Client: What surface of the target does my binder cover? The target is ribosomal RNA small subunit methyltransferase E from an unclassified Psychrobacter, and the binder is a 73-residue minibinder.
Target sequence: MRRFFYAINNDNIDAMPLPKLGDLPLGSHVELPDSIVHHWCRVLRANIGDQGILFDGFGGEYKVELKAISKKNATATLLTHLKDDRTAPIISKIGLVMSRGERMDYAVQKATELGVTAIQLLSSHHGEVNLKPAQIEKKLAHWQQVAIAACEQCGLNRPPSDTCPTIYQ
Starting binder: MERAFFLVKPYSLSKKNFEKLLKKAKEIAKKEAKSEEDYDILLVLAFLKLIKKFGYSPYPIPESEVDEFLKEN

Backbone model:
């Protein structure tokens, strides 16, 4: 079964926030975020009755079944809550000095696969990276998406939190 | 000061075992690294793998178990 991260914050700023999956009774119909509709229903061409996994990062994962598919929207039925997070039994936090390009993507991906709880990004006075606040936000969003994609592939249900850069001396 | 580090020691690892595993991770990273930046990332990843192997136990890990592993690897 394919695994999709259920982002509570919808890409459409006009839409209401989606509820945490754990706040809904089993058997509920849930509206799928645009990213899942595009990926699962359009790219993967899933049909009504097909099953998948949703996880929202707040505990475990949910087996779901596609209920309705329209041009822009899709809904799924919550079938089962699998409570195992498959996370490491310890809290682990690592610091990574920001570097350019694919090296950081690789580091974030592999640390996520190894089950790290949090990644503290670091910048150095002597580092090559001197970023404006807007550029920092863009990089954090990108690396969060790298961590989410790693969880979707490797089966972990809690992406690590990436935290704002701290200057490292 | 190290550019990459593990902020919380697992309770299943004694300080001695933790330091042995860190030393091993440094050896792995030094052997494989092509640059100082490469070394930092390889160190973190090698150490996380060793922590996953030993530090996820619900019980303290005997020094003999770590010592036996290090002789073979």
């Amino acid at each position: 079964m394919r695994r999709f991260f259920y982002a509570i914050n919808n890409d459409n700023i006009d839409a209401m926030p989606l509820p945490k999956l754990g706040d809904l009774p089993l058997g509920s119909h849930v509206e799928l975020p645009d990213s899942i509709v595009h990926h699962w229903c359009r790219v993967l061409r899933a049909n009504i009755g097909d099953q998948g996994i949703l996880f929202d990062g707040f505990g475990g994962e949910y087996k779901v079944e596609l209920k309705a598919i329209s041009k822009k929207n899709a809904t799924a039925t919550l079938l089962t809550h699998l409570k195992d997070d498959r996370t490491a039994p310890i809290i682990s936090k690592i610091g990574l000095v920001m570097s350019r390009g694919e090296r950081m993507d690789y580091a974030v991906q592999k640390a996520t696969e190894l089950g790290v709880t949090a990644i503290q990004l670091l910048s150095s006075h002597h580092g090559e990276v001197n970023l404006k606040p807007a550029q920092i936000e863009k990089k954090l969003a990108h690396w969060q998406q790298v961590a989410i994609a790693a969880c979707e592939q490797c089966g972990l249900n809690r992406p690590p939190s990436d935290t704002c850069p701290t200057i490292y001396q | 000061m190290e550019r990459a580090f593990f902020l919380v020691k697992p309770y299943s690892l004694s300080k001695k075992n933790f330091e042995k595993l860190l030393k091993k991770a440094k050896e792995i990273a030094k052997k494989e690294a092509k640059s100082e930046e490469d070394y930092d990332i390889l160190l973190v990843l090698a150490f996380l793998k060793l922590i996953k192997k030993f530090g996820y136990s619900p019980y303290p890990i005997p020094e003999s178990e770590v010592d036996e592993f290090l002789k073979e690897n």

Consultant: It covers a mostly greasy patch with positive charges around it. The target's I94, L96, A107, A111 and L114 supply much of the grease, while R103, K110 and K93 bring the charge. The binder lays its first strand (F5, F6, L7) along the target's K93 to G95 and sets one face of its second helix (I41, V44, L45, L48) against the target's helices. Its Y56 loop covers the target's A88, P89 and I90. Everything here, structures and outcomes alike, comes from computation; nothing has been measured at the bench.

Client: First step, on helix 2: I41->D and K49->Y. Would they disrupt binding to the target?

Consultant: Yes, binding is predicted to be badly disrupted, so the starting design remains the current lead. I41 sits against the target's R103 and A107, and K49 lies along its L114. The model finds no dependable arrangement for the variant, so its new contacts can't be read. A likely reason is that D41 puts a charge where a greasy side chain had covered A107.

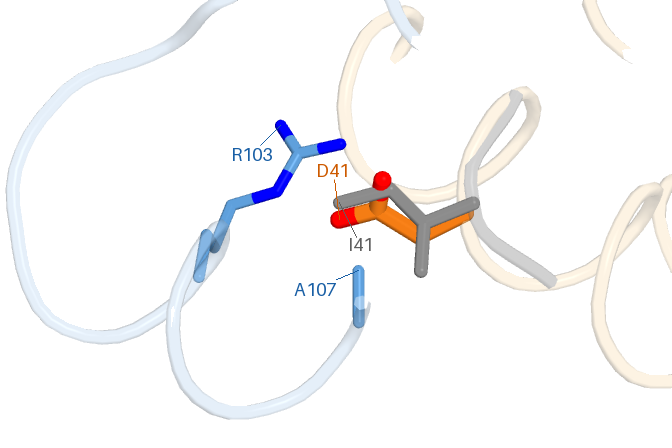
I41->D laid onto the earlier design's pose, near the target's R103 and A107, with the old side chain gray, the new one orange and the target blue. Here and below, any dashes link polar atoms that lie close in one sampled model; a bond that most other predictions lack is treated as absent in the text.

Client: Next, also on helix 2: E37->V and L48->A. What's the verdict?

Consultant: Unfavourable, with much weaker binding predicted; the lead stands. E37 only grazes the target's R103, but L48 fills a space between I94, A111 and L114. The modelled complex loses its definition. Alanine is much smaller than leucine, so it probably leaves that greasy space underfilled. The pair can't show how much V37 adds.

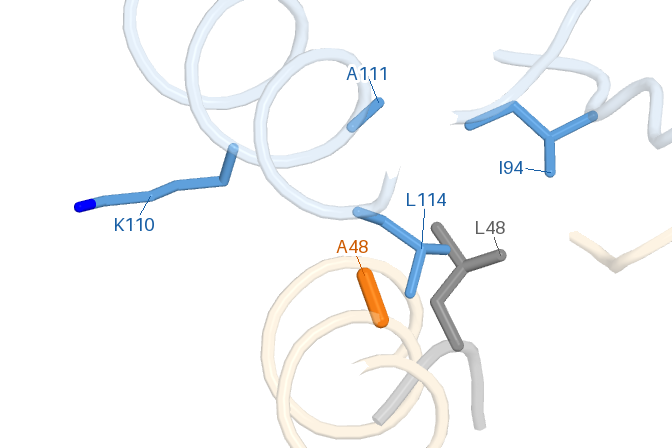
L48->A, with the target's I94, K110, A111 and L114.

Client: Would ordering L45->I together with L48->A give me a better binder than I have now?

Consultant: No, a far worse one is predicted, and the lead is unchanged. L45 is one helical turn before L48 and rests on the target's Y106, K110 and A111. The model can't place this variant reliably either. The lost bulk at position 48 is again a plausible cause. L45->I is a gentler swap, and its own effect stays hidden.

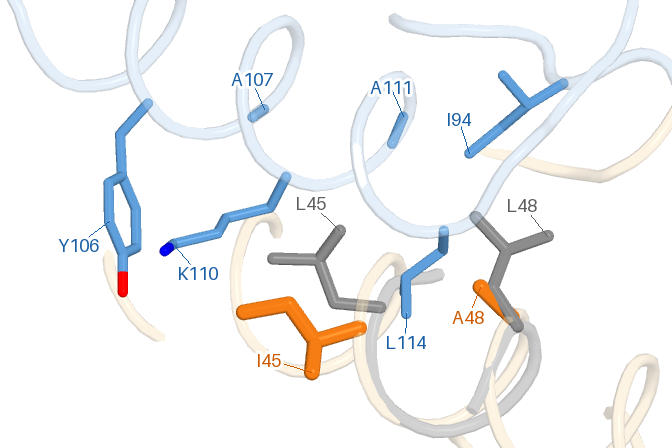
L45->I and L48->A, with the target's I94, Y106, A107, K110, A111 and L114.

Client: Would L45->Y on helix 2, with Y56->F in the loop after it, disrupt binding?

Consultant: Yes, severely, according to the prediction, so neither change is kept. L45 covers the target's Y106, K110 and A111. Y56 lies over A88, P89 and I90, and its side chain hydrogen-bonds to the backbone of L114. No trustworthy pose emerges for the variant. F56 has no hydroxyl, so it can't make that hydrogen bond, which may be part of the loss.

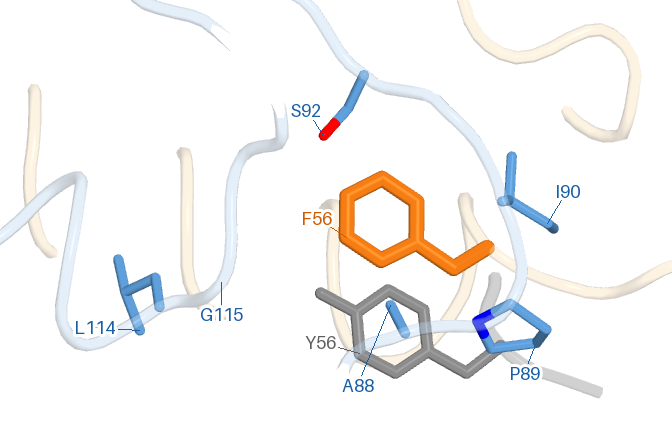
Y56->F, with the target's A88, P89, I90, S92, L114 and G115.

Client: What's the verdict on E37->Y and D38->E, neighbours on helix 2?

Consultant: Unfavourable: binding is predicted to be much weaker, and the lead holds. Both original residues touch the target's R103 only lightly, and the variant has no reliable pose to compare. One inference is that E37->Y removes a negative charge near a positive arginine. D38->E keeps its charge, so charge says nothing against that half.

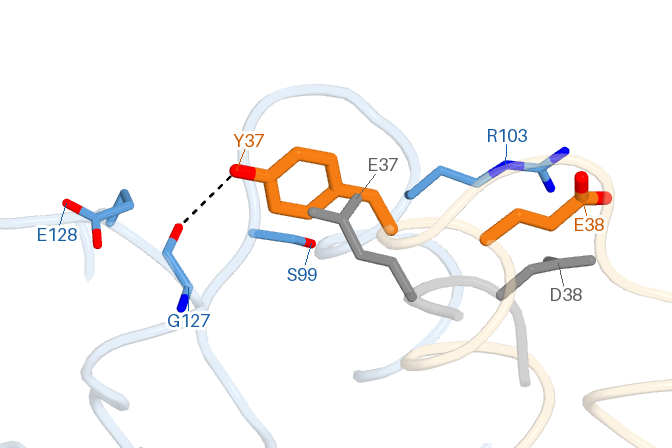
E37->Y and D38->E, with the target's S99, R103, G127 and E128.

Client: Would ordering A4->F on strand 1 with L45->P on helix 2 give me a better binder?

Consultant: No, a worse binder is predicted, though the drop is smaller than in the earlier steps. A4 has slight contact with the target's G95, while L45 covers Y106, K110 and A111. The new contacts can't be read with confidence. Proline tends to break helices, so P45 may disturb the helix that carries much of the interface.

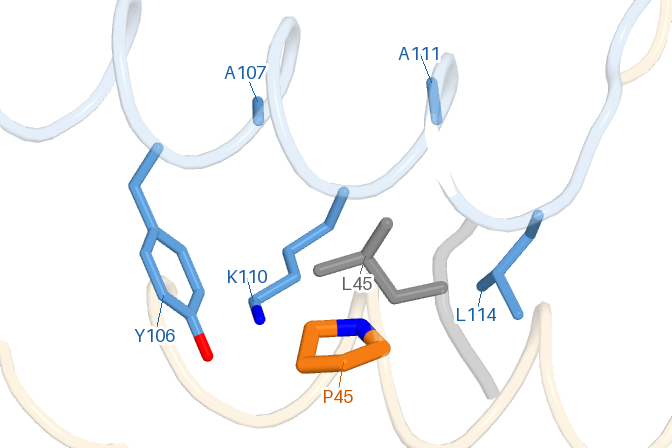
L45->P, with the target's Y106, A107, K110, A111 and L114.

Client: Would L7->E on strand 1 and G55->Q in the loop after helix 2 disrupt binding?

Consultant: No, they enhance it by a large margin in the prediction, and both are carried forward into a new current lead. E7 keeps the backbone hydrogen bond with the target's K93 and still lies against that residue. A polar side chain may suit the charged lysine better than leucine did. Q55 now rests on P89 and I90, where G55 had only a light touch. F5 gains I94, G95 and Q120, while Y56 gives up A88, I90 and its bond to L114's backbone. The two changes can't be credited separately.

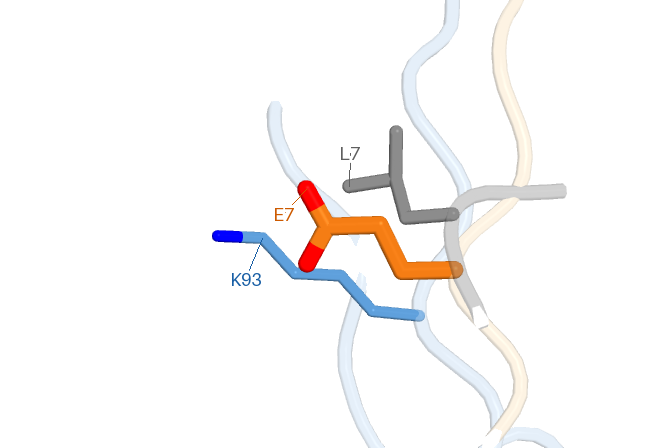
L7->E, with the target's K93.

Client: From that lead, what's the verdict on K52->H at the end of helix 2 and Q55->A?

Consultant: Unfavourable, with weaker binding predicted; the lead keeps K52 and Q55. H52 has a thinner contact with the target's L114 than K52 had. A55 only skims A88, P89 and I90, probably because alanine is too short to cover them as glutamine does. Y56 picks up T87, A88 and a side-chain hydrogen bond to R86's backbone, but these gains don't rescue the prediction.

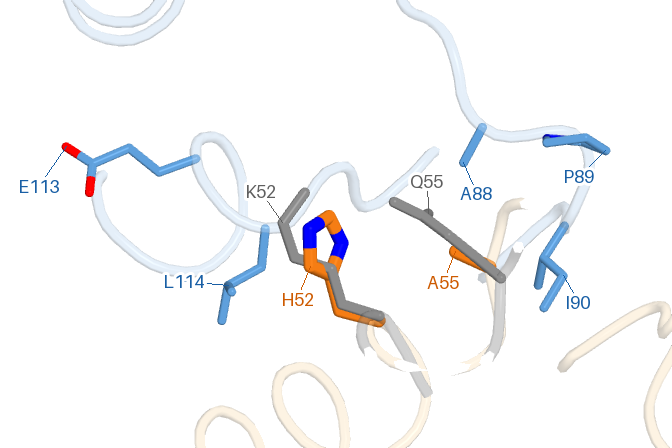
Q55->A and K52->H, with the target's A88, P89, I90, E113 and L114.

Client: Would ordering F5->L on strand 1 with D38->E on helix 2 give me a better binder than I have now?

Consultant: No, a worse binder is expected, so both are dropped. F5 spreads over the target's I94, G95, Q120 and L122 and shares a backbone hydrogen bond with G95. L5 loses that bond and only brushes I94 and G95, perhaps because it is smaller and lacks the aromatic ring. D38's salt bridge with R103 also disappears in E38, although the charge is the same. New contacts from R3 to Y168 and V44 to L96 don't make up for it.

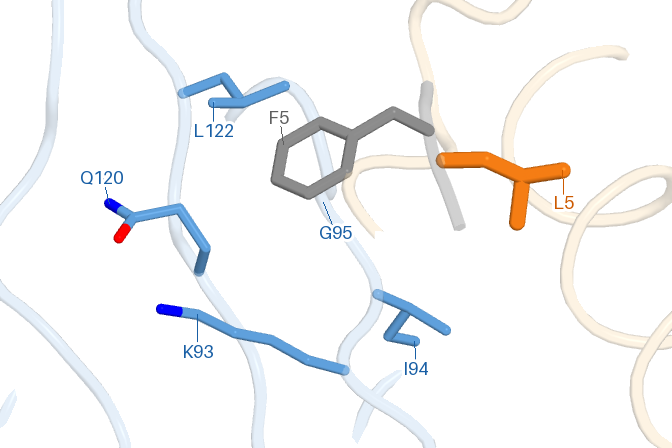
F5->L, with the target's K93, I94, G95, Q120 and L122.

Client: Would L48->F and Y56->F disrupt binding?

Consultant: Yes, binding is predicted to fall sharply, and the lead is unchanged. L48 now nestles among the target's I94, A111, L114 and V116, and Y56 rests on P89. The variant has no dependable pose. Phenylalanine is bulkier than leucine and may not fit that space, but Y56->F could be contributing too.

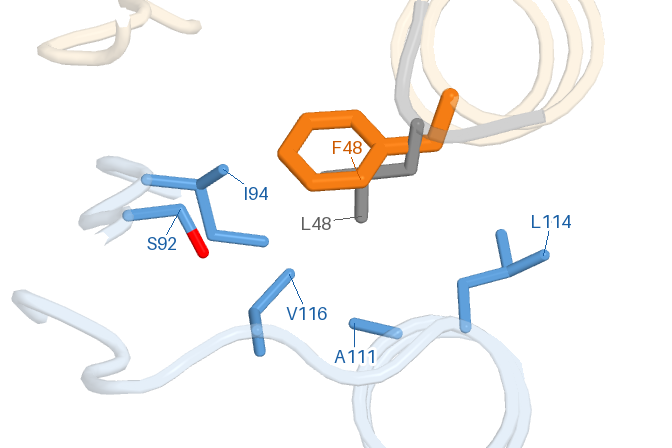
L48->F, with the target's S92, I94, A111, L114 and V116.

Client: What's the verdict on E7->K on strand 1 and L13->I in the loop that follows?

Consultant: Neutral. Predicted binding is about the same, so the lead keeps E7 and L13. K7 holds the backbone hydrogen bond with the target's K93 but loses the side-chain contact. Position 13 has no lasting contact either way. E2's backbone bond to Y168 and Q55's contact with I90 go as well. Two lysines would be expected to repel, and the contacts don't explain why no penalty appears.

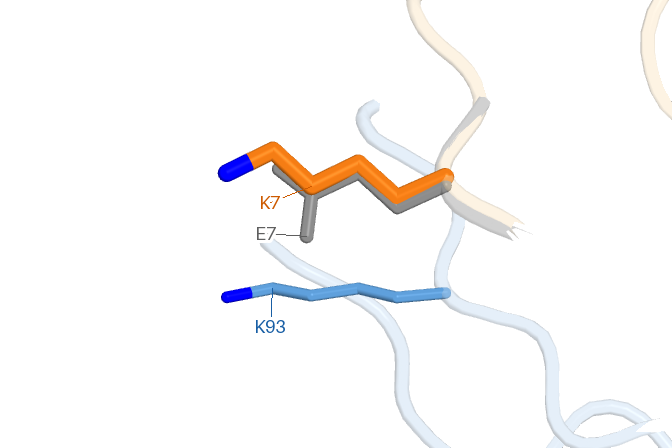
E7->K, with the target's K93.

Client: Would ordering D40->Y and L48->I, both on helix 2, give me a better binder?

Consultant: No, an equivalent one by prediction, and neither is adopted. I48 still covers the target's I94, A111 and L114, trading V116 for K110. Isoleucine is as greasy as leucine and about as large, which may be why it is tolerated. Y40 adds only a faint touch on V97 to the one D40 had on L96. Along the first strand, some contacts appear and others vanish.

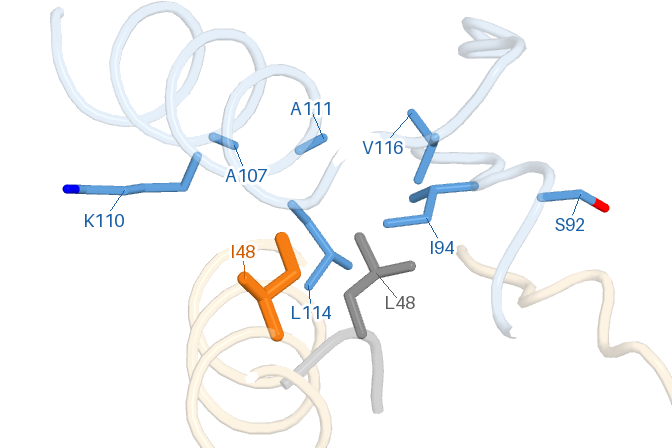
L48->I, with the target's S92, I94, A107, K110, A111, L114 and V116.

Client: Would E7->R and I41->M disrupt binding?

Consultant: Yes, strongly, in the prediction, and the lead stays put. R7 keeps the backbone bond with the target's K93 but not the side-chain contact. M41 holds R103 and A107, gains Y106 and loses L96. R3's backbone bond with V97 and E37's hydrogen bond to S99 also go. These losses look modest for so large a drop. Positive charge at position 7 is not enough to explain it, since E7->K came out neutral in its own pair.

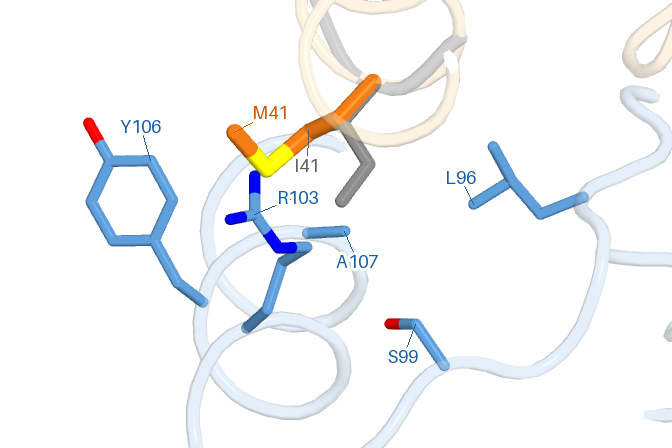
I41->M, with the target's L96, S99, R103, Y106 and A107.

Client: What's the verdict on K9->N and L13->F, both in the loop after strand 1?

Consultant: Favourable: binding is predicted to improve, and both join E7 and Q55 in the new current lead. N9 keeps the backbone hydrogen bond with the target's I91, though its side chain no longer lies against that residue. F13 reaches I90, which L13 never steadily touched, and its large aromatic side chain is a plausible source of the gain. F5 also gains K93, while E2 loses its backbone bond to Y168. The pair leaves the credit unassigned.

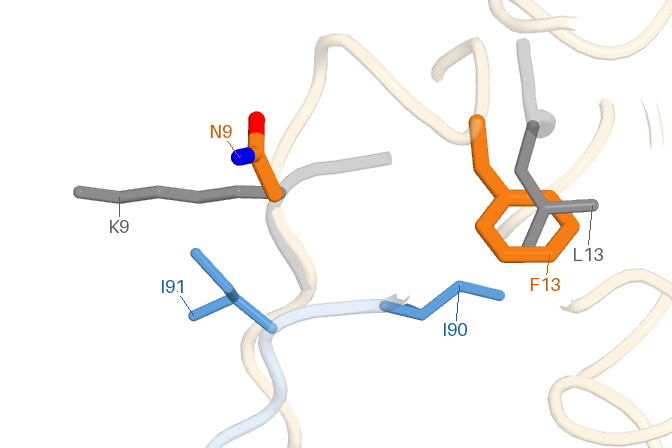
K9->N and L13->F, with the target's I90 and I91.

Client: Would ordering R3->T, just before strand 1, with F6->D on the strand give me a better binder than I have now?

Consultant: No, a far worse binder is predicted, so the lead keeps R3 and F6. R3 pairs with the target's V97 through a backbone hydrogen bond and also lies against it, while F6 covers I94. The variant can't be placed with confidence. A charged aspartate is a poor replacement for phenylalanine beside greasy I94, which may account for some of the drop.

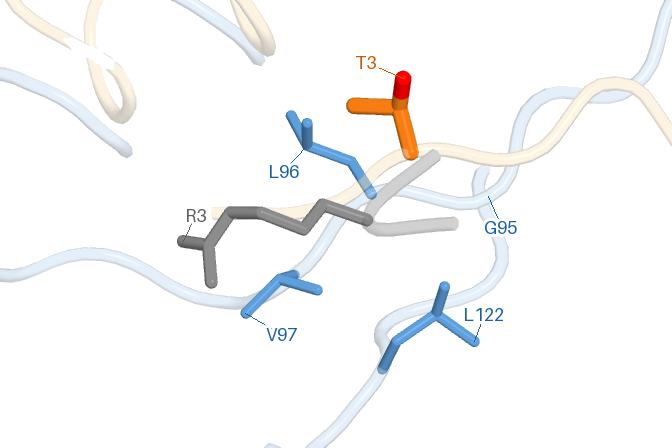
R3->T laid onto the earlier design's pose, with the target's G95, L96, V97 and L122.

Client: Would E2->Q near the start of the chain and K52->R on helix 2 disrupt binding?

Consultant: No, binding looks undisturbed in the prediction, and the lead goes on without them. Q2 makes the same slight contact with the target's Y168 as E2 did. R52 rests more firmly on L114 than K52, with no predicted benefit. Both swaps are close in size, and K52->R also keeps its charge, which may be why so little changes.

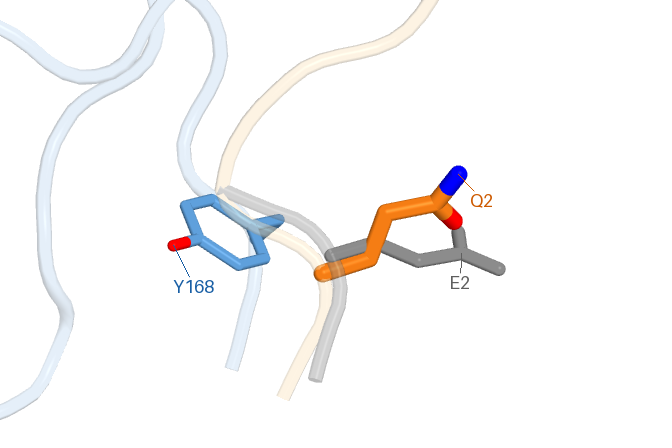
E2->Q, with the target's Y168.

Client: What's the verdict on N9->D in the first loop and I41->F on helix 2?

Consultant: Unfavourable, with weaker binding predicted; N9 and I41 stay. D9 keeps the backbone bond with the target's I91. F41 still covers Y106 and A107 but loses R103. Nearby, L45 lets go of Y106 and A111, and F5 loses K93. Phenylalanine's extra bulk may be crowding L45, though N9->D can't be ruled out as a contributor.

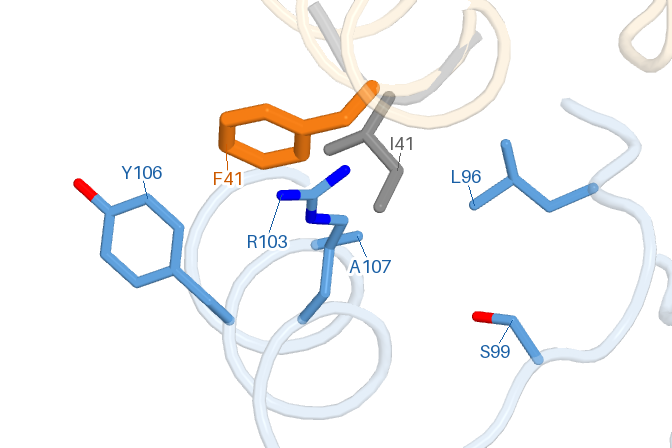
I41->F, with the target's L96, S99, R103, Y106 and A107.

Client: Would ordering I51->V at the end of helix 2 with Q55->A give me a better binder?

Consultant: No, a worse binder is predicted, and the lead is unchanged. V51 rests on the target's I90, where I51 had only light contact with I90 and S92, and N9 gains I91. A55 keeps I90 but loses P89, which fits alanine's shorter reach. Q55->A has now come out worse with two different partners, which adds to the suspicion against it without proving it.

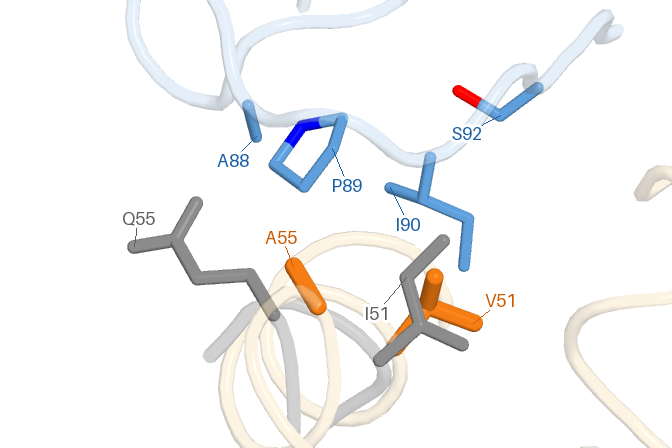
Q55->A and I51->V, with the target's A88, P89, I90 and S92.

Client: So which design comes out on top?

Consultant: The current lead, which carries L7->E, K9->N, L13->F and G55->Q. It is predicted to bind far better than the starting design, though whether it really binds is unknown.
Final binder: MERAFFEVNPYSFSKKNFEKLLKKAKEIAKKEAKSEEDYDILLVLAFLKLIKKFQYSPYPIPESEVDEFLKEN

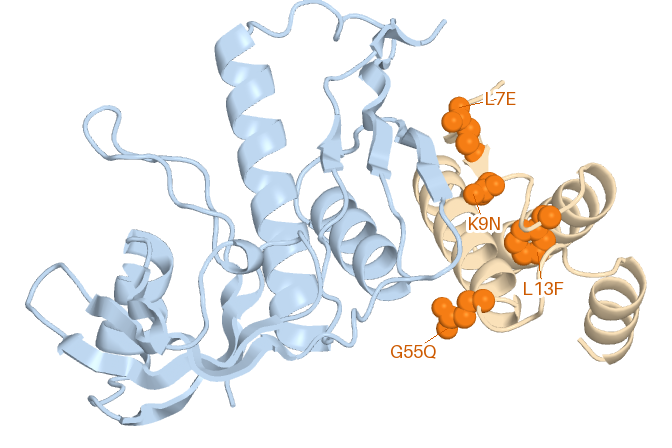
The whole final complex, with the target pale blue, the binder pale orange and the side chains that differ from the start shown as orange spheres.

Client: What does this target want from a binder?

Consultant: The predictions favour a greasy helix face, with I41, V44, L45 and L48 set against the target's I94, Y106, A107, A111 and L114. Position 48 wants leucine or isoleucine; alanine and phenylalanine both fared far worse. No replacement tried at 41 or 45 helped, so keep isoleucine and leucine there. Beside the target's R103, keep the acids E37 and D38.

On the first strand, keep F5 and F6 as broad aromatic cover, and preserve the backbone hydrogen bonds to the target's K93, G95 and V97. Position 7 seems to favour a polar side chain, but its best charge is unsettled: lysine matched glutamate, while arginine failed alongside I41->M. Around the target's P89 and I90, the predictions favour F13, Q55 and Y56. Positions 2 and 52 look more forgiving of close substitutes.

Avoid charge in the greasy contacts, proline in helix 2, and side chains too small or too bulky for the space at 48. Every step paired two changes, so these lessons remain inferences, and testing the changes singly would sharpen them.